User: How does an antibody grip a site made mostly of strands, where acidic and basic side chains mix with greasy ones and exposed backbone? The target is a NUDIX hydrolase from Pseudomonadota.

Target sequence: MSNSNLVDLTIQVHHMTDRADLVSDTGETDDAVWLPLSQCEVLQRPNCMAVVTMPEWLAVERGLV

Starting antibody Fv: VH: QVQLQQWGAGLLKPSETLSLTCGVYGESLSRYLWSWVRQPPGKRLEWIGEIDHNGITFYHPSLKSRVTISLDMSKNQFSLNLTSVTAADTAVYFCARLRVRRGFKSDPWGQGTLVTVSS VL: DIQMTQSPSFVSASVGDRVTITCRASQGIISPVAWYQQKPGKAPKLVIYAASTLQSGVPSRFSGSGSGTEFTLTISSLQPEDFATYYCQHNYQYTSFGQGTKLEIK

Modelled complex:
Amino acid sequence: MSNSNLVDLTIQVHHMTDRADLVSDTGETDDAVWLPLSQCEVLQRPNCMAVVTMPEWLAVERGLV
Amino acid sequence: QVQLQQWGAGLLKPSETLSLTCGVYGESLSRYLWSWVRQPPGKRLEWIGEIDHNGITFYHPSLKSRVTISLDMSKNQFSLNLTSVTAADTAVYFCARLRVRRGFKSDPWGQGTLVTVSS
Amino acid sequence: DIQMTQSPSFVSASVGDRVTITCRASQGIISPVAWYQQKPGKAPKLVIYAASTLQSGVPSRFSGSGSGTEFTLTISSLQPEDFATYYCQHNYQYTSFGQGTKLEIK
Repeated sequence: MSNSNLVDLTIQVHHMTDRADLVSDTGETDDAVWLPLSQCEVLQRPNCMAVVTMPEWLAVERGLV
Repeated sequence: QVQLQQWGAGLLKPSETLSLTCGVYGESLSRYLWSWVRQPPGKRLEWIGEIDHNGITFYHPSLKSRVTISLDMSKNQFSLNLTSVTAADTAVYFCARLRVRRGFKSDPWGQGTLVTVSS
Repeated sequence: DIQMTQSPSFVSASVGDRVTITCRASQGIISPVAWYQQKPGKAPKLVIYAASTLQSGVPSRFSGSGSGTEFTLTISSLQPEDFATYYCQHNYQYTSFGQGTKLEIK
């Protein structure tokens, strides 16, 4: 968590809540996974895209890398 | 420790294409978002755009029609092309890794390249 | 589009003074704000991110606050090395900087 390398991923945001975002690296809703916002920093971009910074372990766990 | 070094021609005529390259040392391009920023003399910083390791780009709307940012993963480099330059494009150009959210140990910038577009 | 407007554009202050710089967003869109310091001929350096979080290695006399449309950077006891231009930055939809505040030490 806090001791992990951070990665920046460009992802599609499908749904947002106050605690988590539903995202995919493919743009397909069927591939979407939840990201806990407490572990992520989000740069909002156009077209429901975002650049999300997260610990590498979370990216691996959620199949985003 | 990550270092960014940049190079490219610093003197252009109107209508030419600005082309700059940024080499990244001490870290792989594959993990981060990479950016170009410019600063006209005596004026504010202007973000140009960014690219991720998959080649996905976002550009400032005012420059989108003229700008291309590209990767060369084999050389660990990324580049900026800005077409059809005018005197308004005269600026110091910086490459950078812009991270503003999580207290990254460093937020590395290149040394800057003055690009002058002559009359 | 979101414009970031800084005030004041110029500050002349003495060592030991408290200095506050304000950045206003043109819309009520909440966006994380960062603050950068730039000395002449140098690349900018990050000072504050996420509106109020101090970057590693930055002296504790720097602080940030704000939300919504108004954000501030404060230097509680100005030092000679703080002479620089300061920029705020937002990242909503695209990245944009304020016009800058030049801080001169008397």

Expert: It has to reconcile charge pairing, hydrophobic fit and hydrogen bonding. All structures and outcomes here are model predictions, so experiments could tell a different story. Numbering runs sequentially along each chain.

User: What do heavy-chain Arg101Trp and Arg102Ser do in CDR-H3?

Expert: This candidate ranks level with the start, which stays. Trp101 rests against target Glu41 as arginine does, while Ser102 gives up only faint contacts. Neither charge seems essential in this pose.

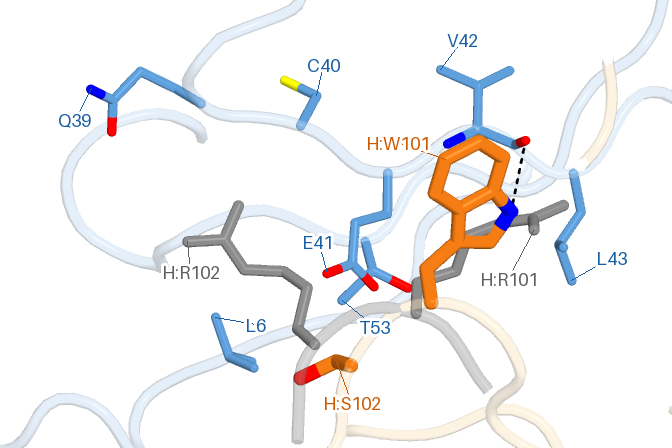
Heavy-chain Arg101Trp and Arg102Ser near target Leu6 and Glu41, with old side chains gray, new ones orange and target residues blue. Each close-up shows one of several predicted models, with close polar atoms joined by dashes; some don't hold up in repeat predictions, and the text doesn't count them.

User: And light-chain Tyr49Asp, in the framework?

Expert: The ranking hardly moves, so it is not kept. A glancing contact with target Glu41 becomes a meeting of like charges, perhaps offset by light-chain Ile30 reaching target Gln44.

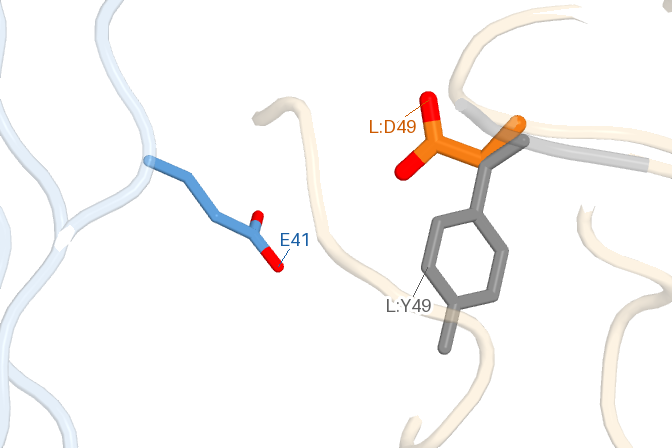
Light-chain Tyr49Asp with target Glu41.

User: How about heavy-chain Phe58Tyr, in CDR-H2?

Expert: It underperforms badly in silico. Phe58 lies against target Thr10, Arg45, Pro46, Met49 and Val51. This largely nonpolar patch may have no room or partner for a hydroxyl, though the mutant cannot be placed reliably enough to tell.

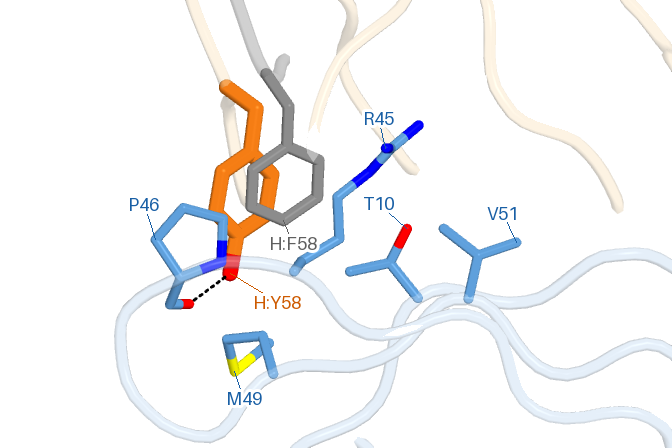
Heavy-chain Phe58Tyr with target Thr10, Arg45, Pro46, Met49 and Val51.

User: What if heavy-chain Phe58Tyr comes with Arg102Ser?

Expert: The pair ranks far lower, with no dependable binding mode. Tyr58 alone does the same, so trimming the peripheral Arg102 offers no rescue.

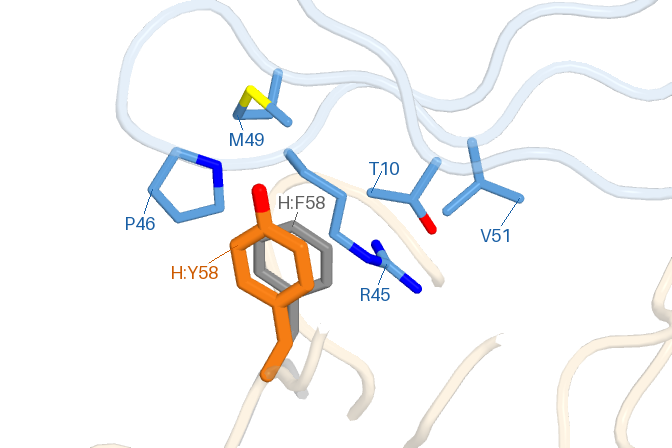
Heavy-chain Phe58Tyr amid target Thr10, Arg45, Pro46, Met49 and Val51.

User: What about heavy-chain Glu50His in CDR-H2 with Arg99Tyr in CDR-H3?

Expert: They are predicted to weaken binding greatly. Glu50 forms a salt bridge with target Arg45, and Arg99 with target Asp8. Losing those charges may explain the uncertain pose, but neither mutation is isolated.

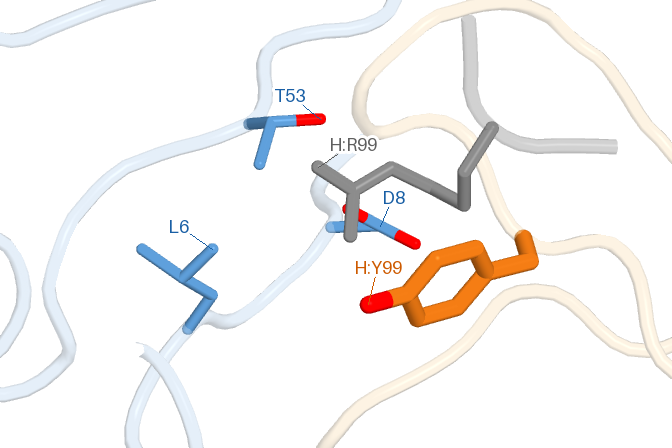
Heavy-chain Arg99Tyr with target Leu6, Asp8 and Thr53.

User: And heavy-chain Arg102Tyr with light-chain Tyr49His?

Expert: They rank about even, so the start remains the best design so far. His49 hydrogen-bonds to target Glu41, and Tyr102 only grazes Leu6. Heavy-chain Arg31 and Arg99 lose packing against target Val7 and Asp8, respectively, possibly cancelling the gain.

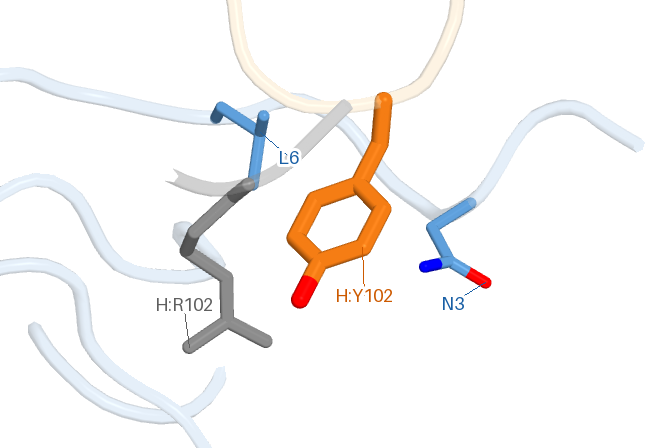
Heavy-chain Arg102Tyr near target Asn3 and Leu6, with the old binder laid onto the new pose.

User: What comes of heavy-chain Tyr32Gly in CDR-H1 with light-chain Asn91Asp in CDR-L3?

Expert: This candidate ranks higher and becomes the best design so far. Tyr32 only skims the target, whereas the Gly32 backbone hydrogen-bonds to target Asp8. The pose shifts, and heavy-chain Arg31 moves its salt bridge from target Glu56 to Asp8. Asp91 keeps asparagine's contact with target Leu43 and backbone bond to Arg45. Removing the ring may let the loop settle, and an acid may suit nearby Arg45, but the credit cannot be divided.

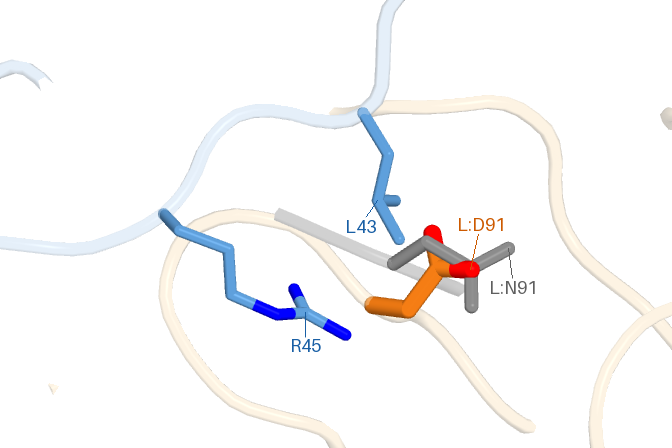
Light-chain Asn91Asp with target Leu43 and Arg45.

User: From there, what do heavy-chain Gly32Asp and Arg102Ile do?

Expert: They underperform in silico and are dropped. Asp32 trades the backbone bond for likely repulsion from target Asp8, and heavy-chain Arg31 returns to Glu56. In the shifted pose, Arg102 touches target Leu6 and hydrogen-bonds with Gln39 and Glu41; isoleucine merely leans on Glu41. Either loss could matter.

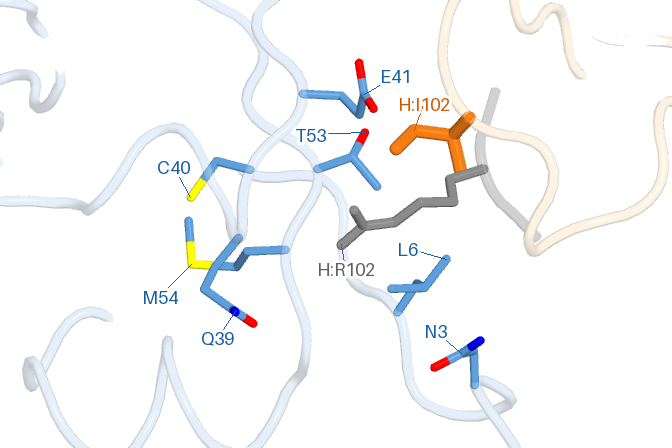
Heavy-chain Arg102Ile with target Leu6, Gln39, Cys40 and Glu41.

User: And heavy-chain Arg31Lys in CDR-H1 with light-chain Asp91Tyr?

Expert: Predicted binding weakens sharply, and no pose is trustworthy. Lysine may not reproduce arginine's hold on target Leu6 and Asp8, and a ring at 91 may crowd target Leu43 and Arg45.

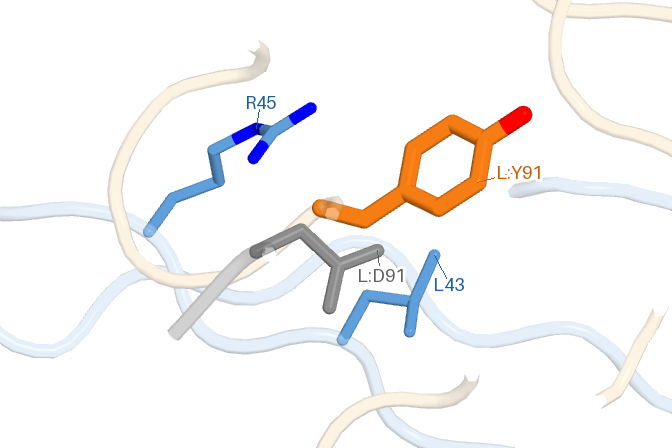
Light-chain Asp91Tyr with target Leu43 and Arg45.

User: How do heavy-chain Glu50Tyr and Phe58Gln fare?

Expert: They rank far lower, without a credible placement. Target Arg45 loses both its salt-bridge partner and the ring beside it, and polar glutamine is probably poor cover for Pro46 and Met49.

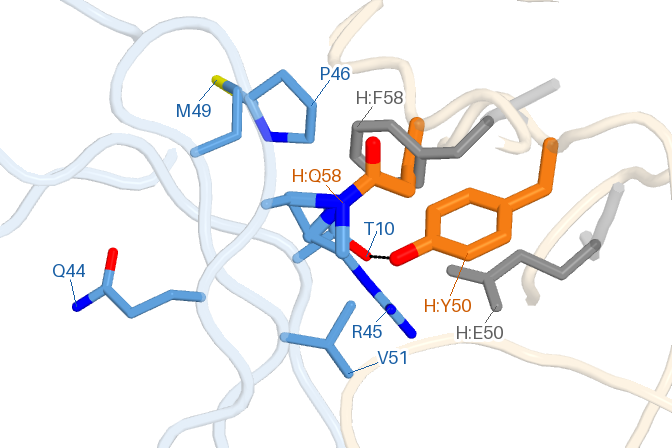
Heavy-chain Phe58Gln and Glu50Tyr with target Thr10, Arg45, Pro46 and Met49.

User: What about heavy-chain Arg99Lys with light-chain Asp91Tyr?

Expert: The candidate underperforms by a wide margin. Arg99 and Asp91 both touch target Leu43, but where their replacements sit is unclear. Tyr91 recurs in another heavy loss, making it suspect without proving it responsible.

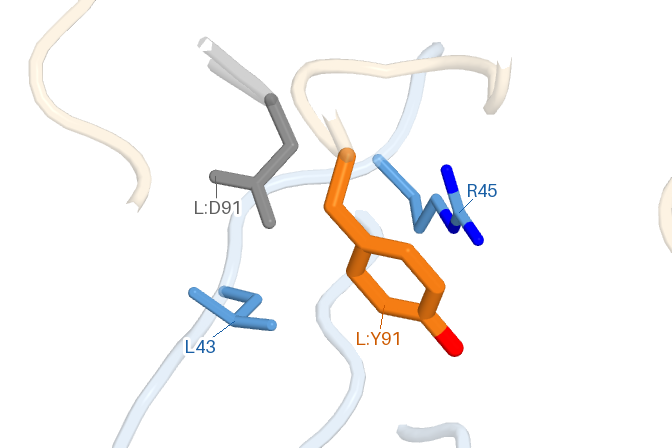
Light-chain Asp91Tyr beside target Leu43 and Arg45.

User: And heavy-chain Gly103Asp with Phe104Tyr, in CDR-H3?

Expert: Together they rank much lower. Both positions go from marginal contact to hydrogen bonding, the Asp103 backbone with target Asn3 and Tyr104 with Asp8. However, heavy-chain Arg31 loses Leu6 and its Asp8 salt bridge, which the new bonds apparently cannot replace.

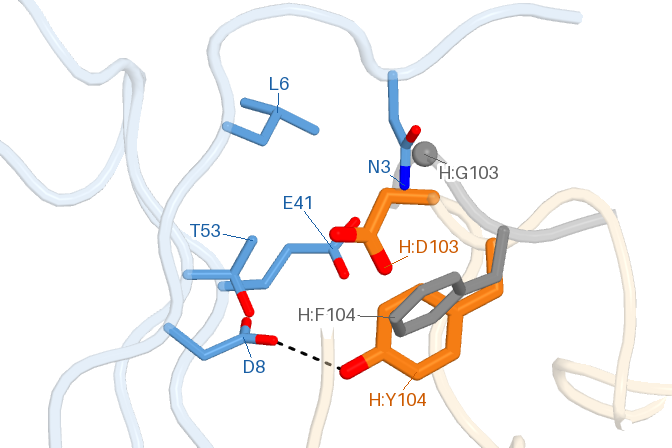
Heavy-chain Gly103Asp and Phe104Tyr with target Asn3, Leu6 and Asp8.

User: What happens with heavy-chain Arg31Lys and light-chain Asp91Glu?

Expert: They are predicted to weaken binding severely. Glu91 preserves aspartate's contacts, but Lys31 pairs with target Glu56 instead of Asp8. Heavy-chain Gly32 and Arg101 also lose their bonds to Asp8, suggesting that the trouble lies there.

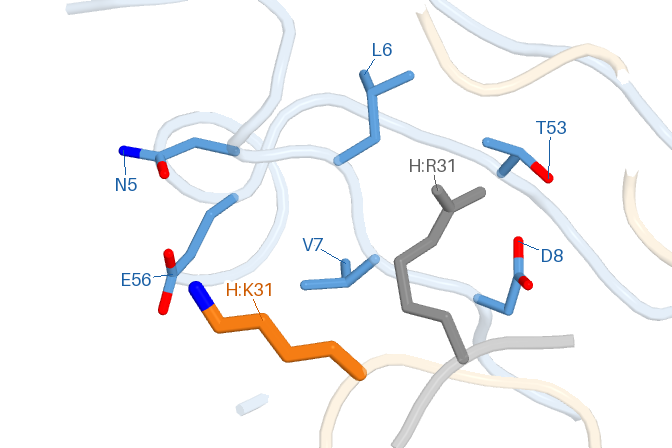
Heavy-chain Arg31Lys with target Leu6, Asp8 and Glu56.

User: How about heavy-chain Arg99Asn with light-chain Ser31Gln, in CDR-L1?

Expert: The pair outperforms the best design so far in silico and replaces it. Ser31 has no lasting contact, while the longer glutamine hydrogen-bonds to the target Val42 backbone and touches Leu43. Asn99 largely withdraws from Leu43, and heavy-chain Arg101 swaps its Asp8 salt bridge for contact with Glu41. Glutamine's reach is a plausible cause, though it is not tested alone.

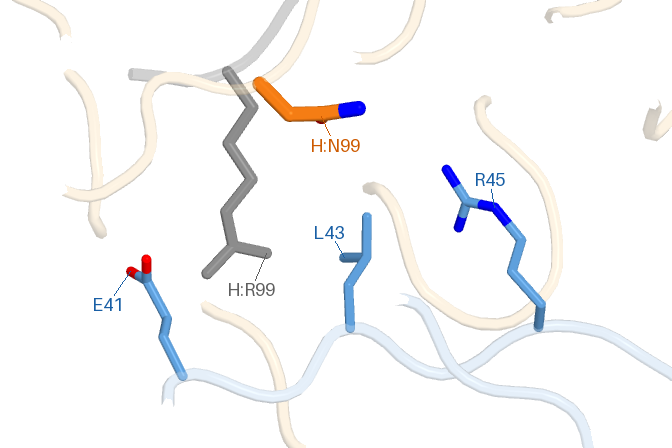
Heavy-chain Arg99Asn with target Glu41, Leu43 and Arg45.

User: And light-chain Gln93Glu, in CDR-L3?

Expert: It ranks far lower, and the pose becomes doubtful. Gln93 bonds with target Gln44 backbone to backbone, which glutamate could also do, so the contacts do not explain the loss.

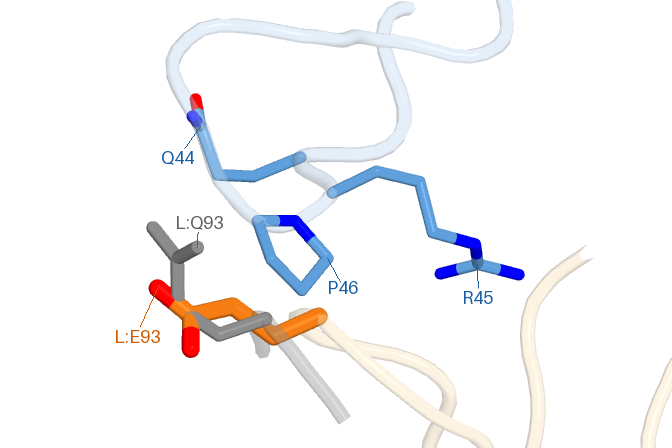
Light-chain Gln93Glu with target Gln44, Arg45 and Pro46.

User: What does light-chain Asp91Glu do alone?

Expert: It is predicted to strengthen binding and is carried forward. Its own contacts with target Leu43 and Arg45 persist. Light-chain Thr95 gains a hydrogen bond to Arg45 and heavy-chain Arg102 reaches Thr53, while Arg101 lets go of Glu41 and Thr53. The longer acid may subtly reseat the loops. This also casts suspicion on Lys31 in the earlier pairing, although the background differs.

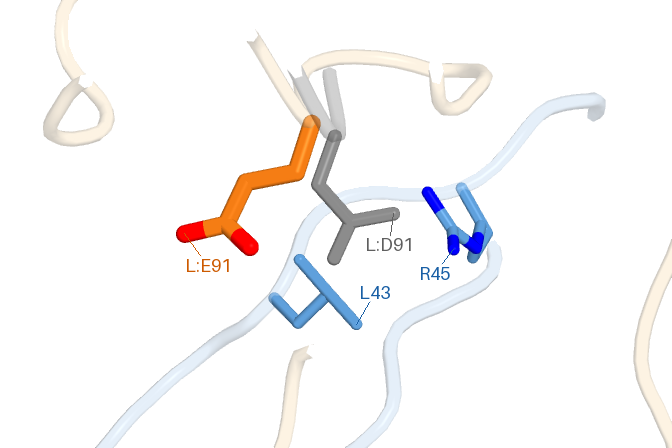
Light-chain Asp91Glu with target Leu43 and Arg45.

User: And heavy-chain Arg31Lys with Arg102Met?

Expert: They underperform steeply in silico. Met102 still lies along target Leu6 and Glu41 but loses the bond to the Gln39 backbone. Lys31 leaves Asp8 and only brushes Ser4, and heavy-chain Gly32 loses its Asp8 bond too. Arg101 takes up Asp8, seemingly without compensating.

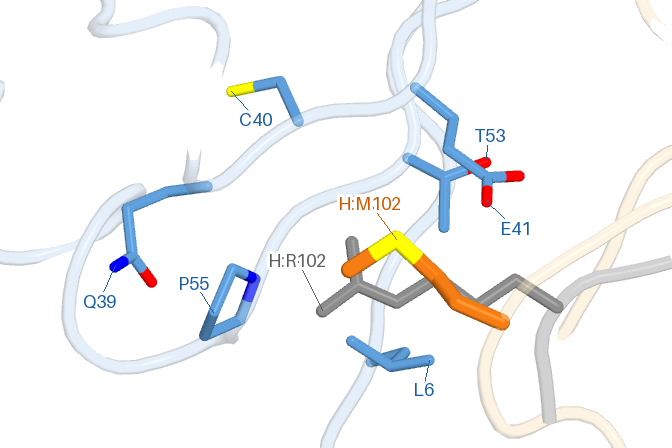
Heavy-chain Arg102Met with target Leu6, Gln39, Cys40, Glu41 and Thr53.

User: Which design is best overall?

Expert: The one with heavy-chain Tyr32Gly and Arg99Asn plus light-chain Ser31Gln and Asn91Glu. It ranks far higher than the start, with a confidently modelled interface.

Final sequence: VH: QVQLQQWGAGLLKPSETLSLTCGVYGESLSRGLWSWVRQPPGKRLEWIGEIDHNGITFYHPSLKSRVTISLDMSKNQFSLNLTSVTAADTAVYFCARLNVRRGFKSDPWGQGTLVTVSS VL: DIQMTQSPSFVSASVGDRVTITCRASQGIIQPVAWYQQKPGKAPKLVIYAASTLQSGVPSRFSGSGSGTEFTLTISSLQPEDFATYYCQHEYQYTSFGQGTKLEIK

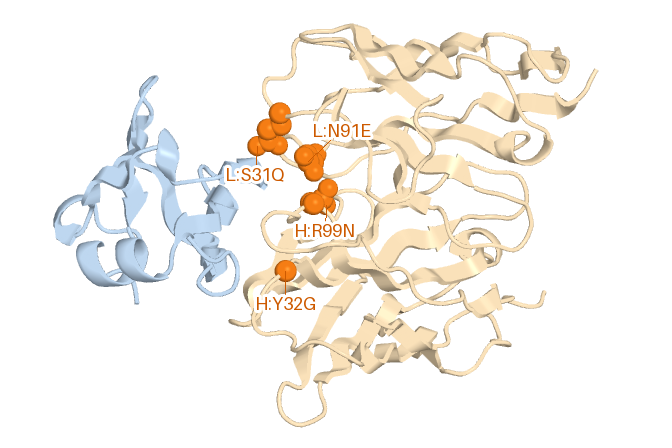
The final complex, with the target pale blue, the binder pale orange and side chains that differ from the start as orange spheres.

User: So what does this target want from a binder?

Expert: The predictions favor holding target Asp8 with heavy-chain Arg31 and the backbone of a small Gly32. Around target Arg45, they favor an acid at heavy-chain 50, phenylalanine at heavy-chain 58, glutamate at light-chain 91 and the hydroxyl of light-chain Thr95. Along the strand from Val42 to Gln44, neutral glutamines at light-chain 31 and 93 supply hydrogen bonds. Heavy-chain Arg102 looks dispensable at first but is well engaged after the shift.

The clearest things to avoid are tyrosine at heavy-chain 58 and glutamate at light-chain 93. Lysine at heavy-chain 31, aspartate at heavy-chain 32 and tyrosine at light-chain 91 also look unfavorable, though they appear only in pairs. New hydrogen bonds seem a poor bargain when they cost heavy-chain Arg31 its grip on target Asp8.